# Shaping a nanobody against a Tetrasphaera ACT domain-containing protein

The target is an ACT domain-containing protein from Tetrasphaera.

Target sequence: MAGASGVPGASGVSGTPGQARALVVPQAADDATVLEVRADDRLGLLHELGMTFARAGLSVRSAHIATYAGQTLDTFYLTEFGGRLLEPAKVAQVVAMVIDTCDGHPPA

Starting nanobody: DVQLQASGGGSVQAGGSLRLSCVASQNISSFAQLGWYRQVPGSQRERVALIRGDNIHYAGSVEGRFTISRDNAKNSIYLQMNNLKPEDSAVYYCRAILYRAYWGQGTQVTVSS

A model of the two together, with the target as the first chain:
């Protein structure tokens, strides 16, 4: 297991804490902010991510979903409501919320 | 790779105060989220407080008694805990999110009645 940093009290119910990654892919699209998400796949994850984006005030223009060996590698094309690119503060917000969703931690 | 070192736990009587500290191995100014969680044996880890962008959030059970803060110059995250209650007894873990989550090793807080 790749939890080398000593993740105390990991329950295993929601996958291994701290393994999800979320990165903005710079300049990948002109009309959307592109977020790449890597995580342990689980039932209902995509639905939870959709809810996460909605809570963050974002629209998903499109998505590319790929699952390999129990891992998902997803690319989301995101805009703020109204179609604008995400401001830097919103990017930080959604990265944090996505990682919490993938790692099974309740969002604030 | 980011390492987080938590400290400041201990034993206090109910009504007392403790200040937890968490030092990161790198600059925290660009982190997407900073927070504190706690865990009682036999239960899942629960969120206590977090900073995300301009927002700070507290669990209802600690609101008004606990204050999360950061000192970017010291790469440190703090949890000031006032008016402590026996139900606050737990291992407290700091958590930080950059492109993934990182956890501290935990520090024990024990509040006796």
């Amino acid at each position: 297991m790749a939890g080398a940093s000593g993740v105390p009290g990991a329950s295993g119910v929601s996958g291994t804490p701290g393994q999800a990654r979320a990165l903005v892919v710079p300049q990948a699209a002109d009309d959307a902010t592109v977020l790449e998400v890597r995580a342990d796949d689980r039932l209902g994850l995509l639905h939870e991510l959709g809810m996460t984006f909605a809570r963050a005030g974002l629209s998903v223009r499109s998505a590319h979903i790929a699952t390999y060996a129990g891992q998902t590698l997803d690319t989301f094309y995101l805009t703020e409501f109204g179609g604008r690119l995400l401001e830097p503060a919103k990017v930080a917000q959604v990265v944090a919320m996505v990682i919490d969703t993938c790692d099974g931690h309740p969002p604030a | 790779d980011v390492q987080l070192q938590a400290s400041g736990g201990g034993s206090v009587q109910a009504g007392g105060s403790l200040r937890l500290s968490c030092v990161a191995s790198q600059n925290i100014s660009s982190f997407a989220q900073l927070g504190w969680y706690r865990q009682v044996p036999g239960s899942q880890r629960e969120r206590v407080a977090l900073i995300r962008g301009d927002n700070i959030h507290y669990a209802g059970s600690v609101e008004g008694r606990f204050t999360i803060s950061r000192d970017n110059a010291k790469n440190s995250i703090y949890l000031q805990m006032n008016n402590l209650k026996p139900e606050d007894s737990a291992v407290y873990y700091c958590r930080a999110i950059l492109y993934r989550a990182y956890w501290g090793q935990g520090t024990q807080v024990t509040v006796s009645s």

Every verdict on binding here is calculated from the interface of a predicted structure, and nothing is measured.

## CDR1 and CDR2 at the target's helix and tail

Round 1 tries A32F in CDR1, and the variant is predicted to bind worse. Ala32 rests on target Ala92, whereas phenylalanine also reaches target Val91 and Val95. However, binder Gln33 loses its hydrogen bond to target Asp100, so the ring may disturb its neighbors. The starting design remains the template, the best design so far and the basis for the next round.

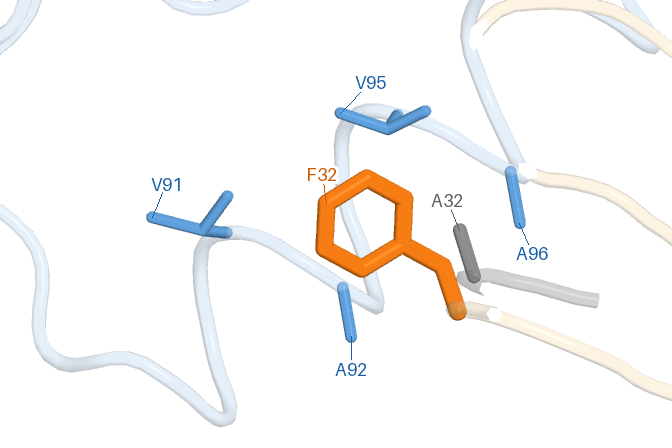
A32F, with the old side chain in gray, the new one in orange, and target Val91, Ala92, Val95 and Ala96 in blue. These views use one predicted model apiece and draw its polar contacts as dashes; the text follows the consensus of the predictions, so the two can differ.

In round 2, H57F in CDR2 comes out ahead in the prediction. Both rings lie against Ala108 at the end of the target's tail, and the less polar phenylalanine plausibly suits that methyl group better. Phe57 joins the template.

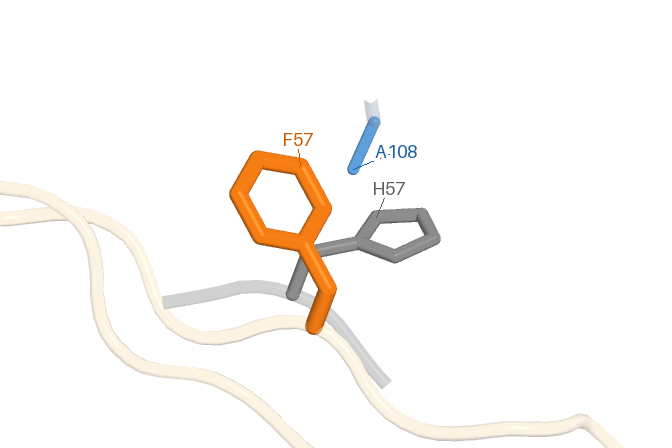
H57F beside target Ala108.

Round 3 repeats A32F on the new template, and the calculation disfavors it. The ring again spans target Val91, Ala92 and Val95, while polar links break between binder Gln33 and target Asp100, binder Arg52 and target Ala108, and binder Arg95 and target Asp103.

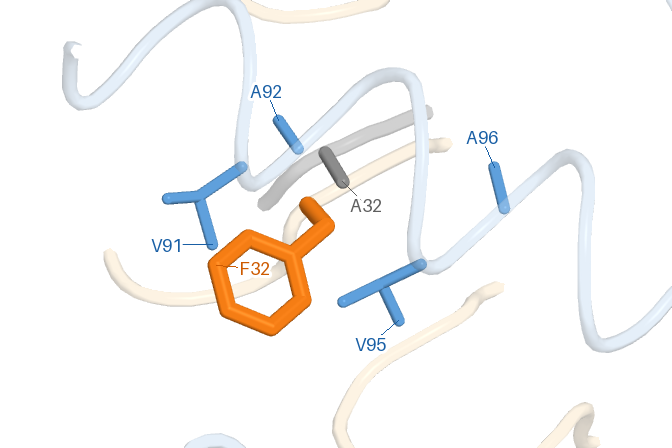
A32F among target Val91, Ala92, Val95 and Ala96.

## Binder arginines facing the helix

With R95N in round 4, predicted binding is greatly reduced. Arg95 in CDR3 forms salt bridges with target Asp100 and Asp103 and leans on target His105. Asparagine, short and neutral, keeps none of these, and the binder shifts. This acidic patch appears to need a long, positive partner.

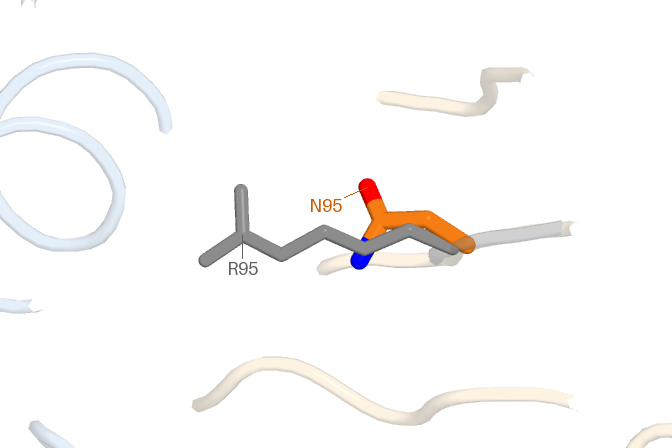
R95N, with the old binder laid onto the new pose and no target residue near enough to draw.

Round 5 combines A32F+R52Y and comes out far behind in the prediction. Binder Phe32 meets target Ala92 and Val95. In CDR2, Arg52 touches target Met97 and hydrogen-bonds to the backbone of target Ala108, but tyrosine finds no lasting partner and the binder moves. Either replacement could contribute to the loss.

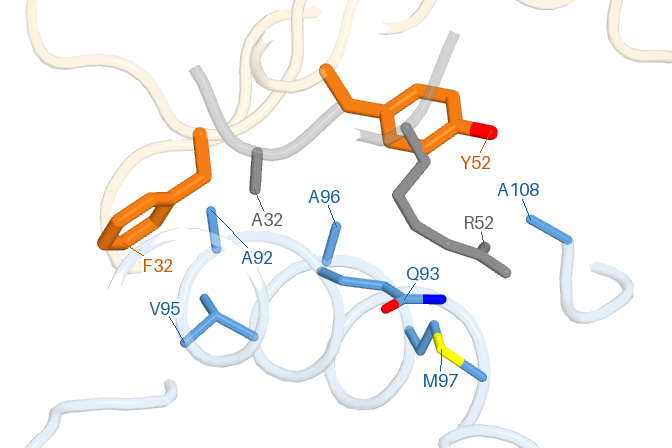
A32F+R52Y near target Ala92, Val95, Met97 and Ala108.

R95N+I97Y, in round 6, is predicted to be severely damaging. Ile97 in CDR3 normally nestles against target Ala96 and Ile99. The variant cannot be placed reliably, so its contacts are unknown. Because R95N alone is already costly, this says little about the tyrosine.

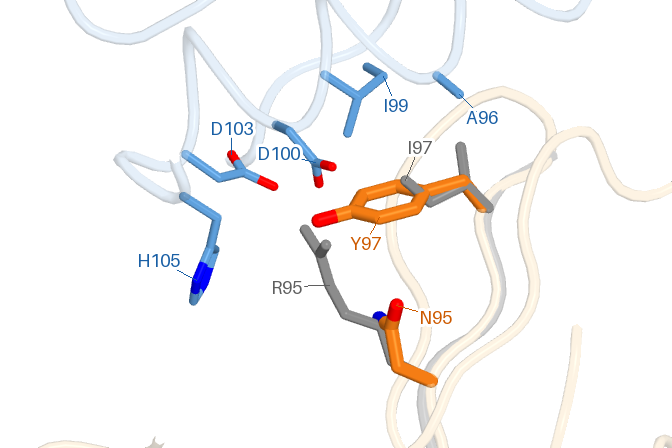
R95N+I97Y laid onto the earlier design's pose, with target Ala96, Ile99, Asp100, Asp103 and His105.

Round 7 tests R52M, which is predicted to bind far worse and yields no dependable docking arrangement. Methionine is long and flexible but lacks arginine's charge and cannot donate a side-chain hydrogen bond to target Ala108. Nonpolar contact with target Met97 is probably only part of what binder Arg52 supplies.

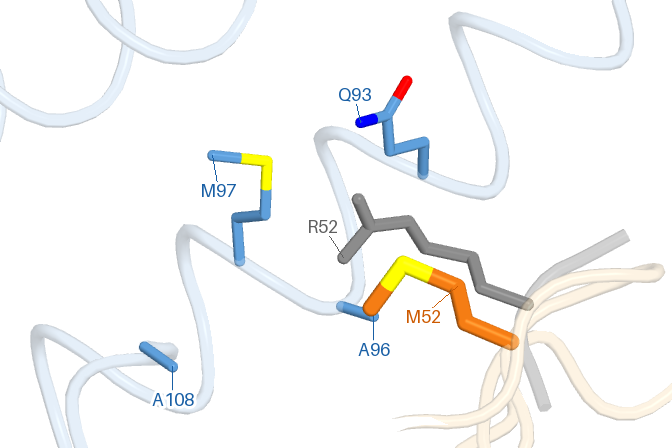
R52M with target Gln93, Ala96, Met97 and Ala108.

## CDR2 and its neighbors along the helix

Round 8 introduces A32F+L50M+G53V, and predicted binding is improved. Binder Phe32 lies on target Ala92 and Val95, Met50 settles against target Ala108, which leucine only grazes, and Val53 reaches target Ala89, where glycine offers no side chain. Binder Arg47 also gains a salt bridge to target Asp100, and binder Asp54 a hydrogen bond to target Gln93.

All three replacements enter the template, and none can take the credit alone. Since A32F by itself is twice disfavored, its companions may either accommodate the ring or outweigh its cost.

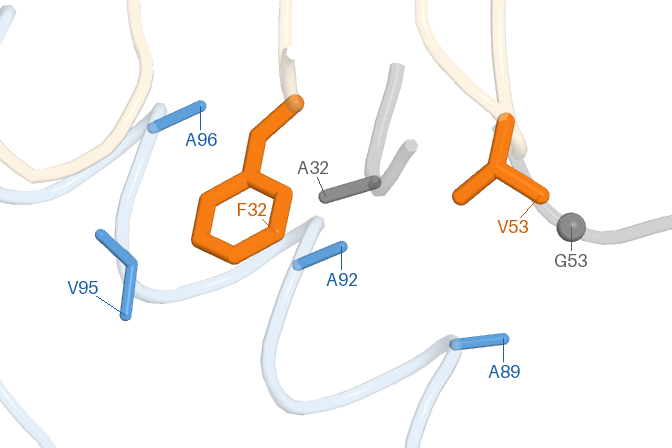
A32F and G53V with target Ala89, Ala92, Val95 and Ala96.

The calculation strongly disfavors R52P+F57I+L98Q in round 9. Binder Pro52 and Ile57 both lose touch with the target, including its Ala108, and the binder repositions. In CDR3, Gln98 only brushes target Val95 and Ile99, as leucine does. Removing Arg52 is a likely cause, though this round does not isolate it.

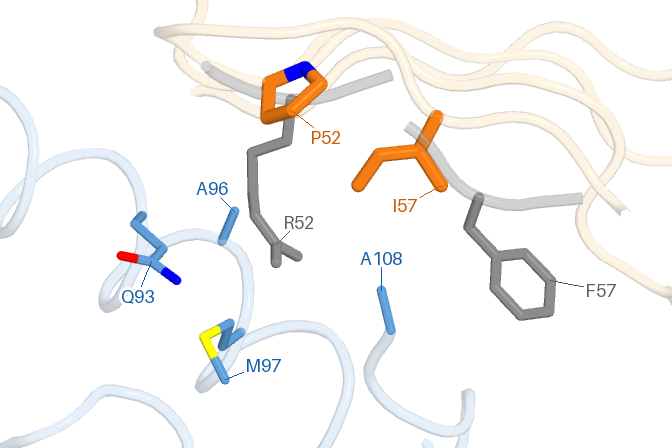
R52P and F57I near target Gln93, Ala96, Met97 and Ala108.

Round 10 reverses a charge with R52D, and predicted binding falls steeply. Aspartate retains none of arginine's contacts with target Gln93, Met97 and Ala108, and the pose changes. It is probably too short, and its charge may sit poorly near the acidic end of the helix.

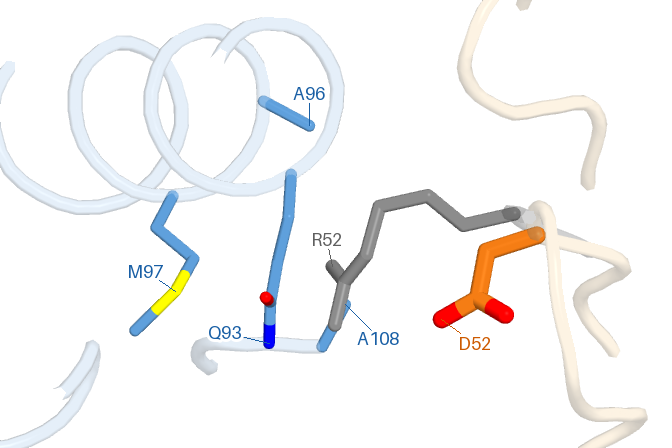
R52D with target Gln93, Ala96, Met97 and Ala108.

## CDR3 at the acidic patch and the strand

R95K, the replacement in round 11, is predicted to bind worse. Lysine keeps the salt bridge to target Asp100 but gives up target Asp103 and His105. The penalty is milder than for asparagine on the earlier template, suggesting that charge does part of the job and arginine's broad, flat guanidinium group does more.

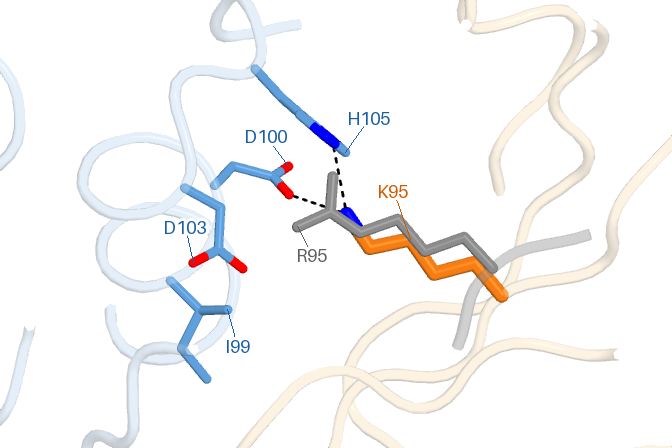
R95K beside target Ile99, Asp100, Asp103 and His105.

In round 12, D54G+Y99R+R100Y falls far behind in the prediction. Binder Arg99 preserves tyrosine's contact with target Leu23 and its main-chain hydrogen bond to target Ala22. Binder Tyr100 removes a positive charge beside target Arg21 and also touches target Pro17. These changes look harmless, but binder Gly54 loses the hydrogen bond to target Gln93 and other CDR2 contacts loosen, so the cost may lie there.

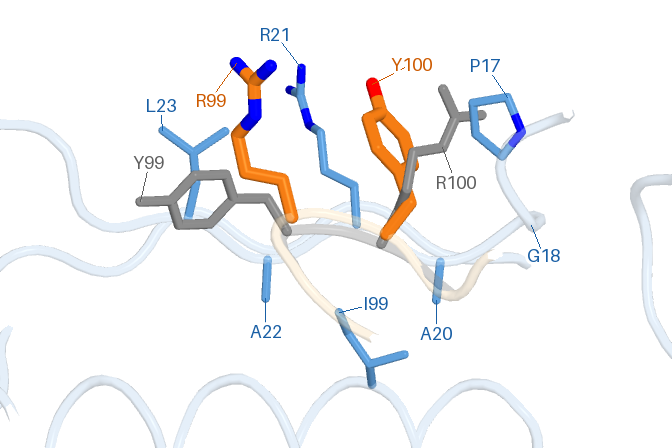
Y99R and R100Y with target Pro17, Arg21, Ala22 and Leu23.

## CDR1 at the helix's nonpolar face

Round 13 brings F32L+D54N+F57E, and predicted binding is much reduced. Binder Leu32 still covers target Ala92 and Val95. In contrast, Asn54 lets go of target Gln93, Glu57 leaves target Ala108, and binder Arg52 and Asn55 lose their hydrogen bonds to that alanine's backbone. The contacts point toward CDR2 without singling out a replacement.

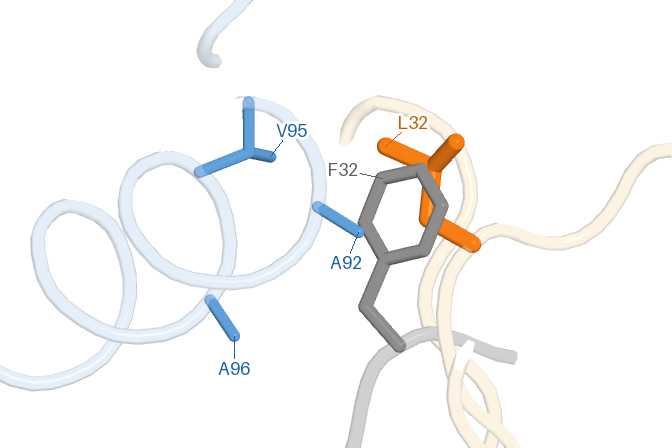
F32L against target Ala92, Val95 and Ala96.

F31L+F32M, in round 14, is predicted to be advantageous. Binder position 31 has no persistent target contact before or after, and Met32 touches target Ala92 and Val95 just as phenylalanine does, so these contacts do not explain the gain. A more flexible side chain may let nearby residues settle, as binder Arg52 now reaches target Ala96 and Val53 reaches target Gln93. Both replacements pass into the template.

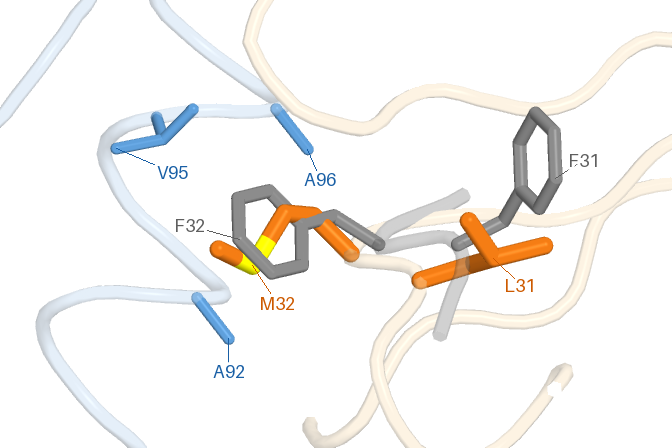
F31L+F32M with target Ala92, Val95 and Ala96.

## Around target Ala108 and the middle of the helix

Round 15 makes M50I in CDR2, which the calculation heavily disfavors. Both side chains only skim target Ala108, yet hydrogen bonds disappear between binder Tyr37 and target His105 and between binder Asp54 and target Gln93. Isoleucine branches close to the backbone and may act indirectly by altering the binder's own packing.

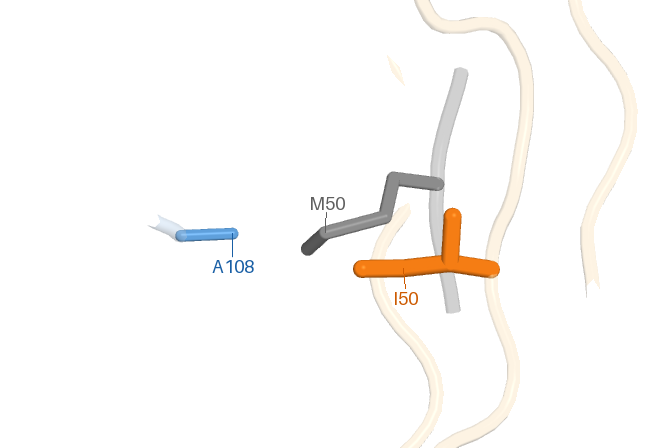
M50I near target Ala108.

With R52E+I97L in round 16, the design is predicted to bind far worse. Glutamate reverses the charge of a binder residue that spans target Gln93, Ala96, Met97 and Ala108, while leucine reshapes the one facing target Ala96 and Ile99. No trustworthy complex emerges, and the two effects cannot be separated.

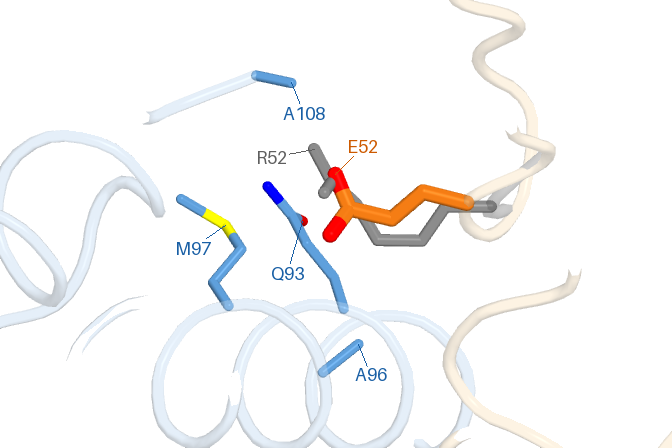
R52E laid onto the earlier design's pose, with target Gln93, Ala96, Met97 and Ala108.

Round 17 tests I97F alone, and it is predicted to be highly damaging. The variant's placement is too uncertain to assign contacts. The space that isoleucine fills against target Ala96 and Ile99 may be too tight for an aromatic ring.

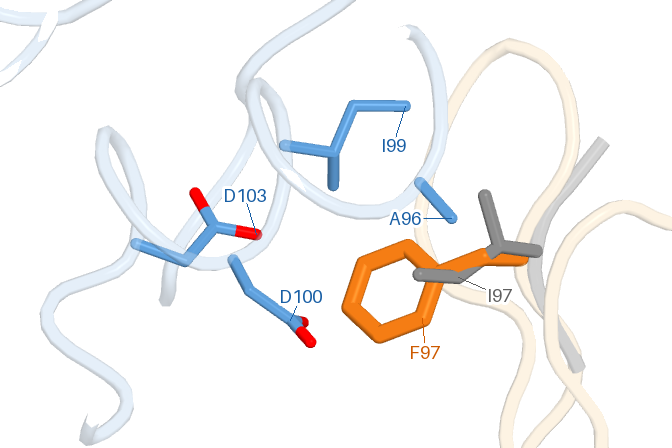
I97F laid onto the earlier design's pose, with target Ala96, Ile99, Asp100 and Asp103.

In round 18, D54Y+N55H sharply reduces predicted binding. Binder His55 maintains asparagine's hydrogen bond to the backbone of target Ala108, but Tyr54 loses target Gln93, and binder Arg52 leaves target Ala96 and Met97. Glycine, asparagine and tyrosine at binder position 54 all forfeit the same hydrogen bond, which suggests that aspartate matters, although it is never replaced alone.

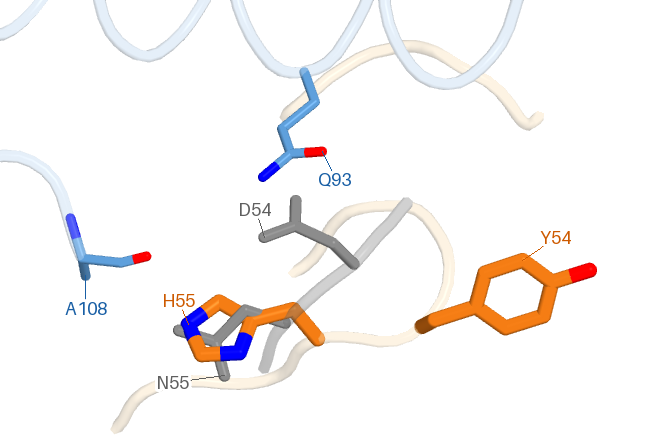
D54Y+N55H with target Gln93 and Ala108.

## The whole interface

The best design is the template from round 14. It carries F31L+A32M+L50M+G53V+H57F relative to the start and is predicted to bind far better, with a confidently modelled interface.

Final nanobody: DVQLQASGGGSVQAGGSLRLSCVASQNISSLMQLGWYRQVPGSQRERVAMIRVDNIFYAGSVEGRFTISRDNAKNSIYLQMNNLKPEDSAVYYCRAILYRAYWGQGTQVTVSS

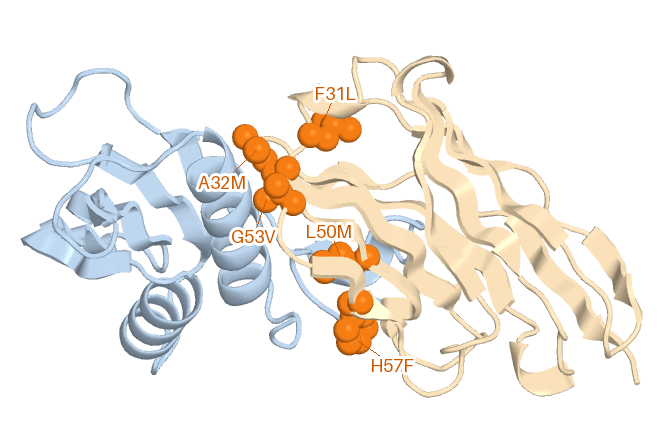
The final complex, with the target pale blue, the binder pale orange and the side chains that differ from the start as orange spheres.

The predictions most clearly favor keeping three binder residues. Arg52 links the target's helix to the backbone of its tail, Arg95 engages target Asp100 and His105, and Ile97 offers a compact nonpolar fit against target Ala96 and Ile99. Around them, binder Gln33 and Arg47 also meet target Asp100, Asp54 hydrogen-bonds to target Gln93, and Tyr99 pairs through its backbone with target Ala22.

The calculation also prefers phenylalanine to histidine at binder position 57, against target Ala108, and methionine to isoleucine at position 50. Nonpolar Met32 and Val53 on the binder suit the near end of the helix, around target Ala89 to Val95, though each is favored only as part of a combination. The predictions argue against replacing either key arginine, placing a ring at binder position 97, or adding hydrophobic bulk at the expense of the surrounding hydrogen bonds and salt bridges.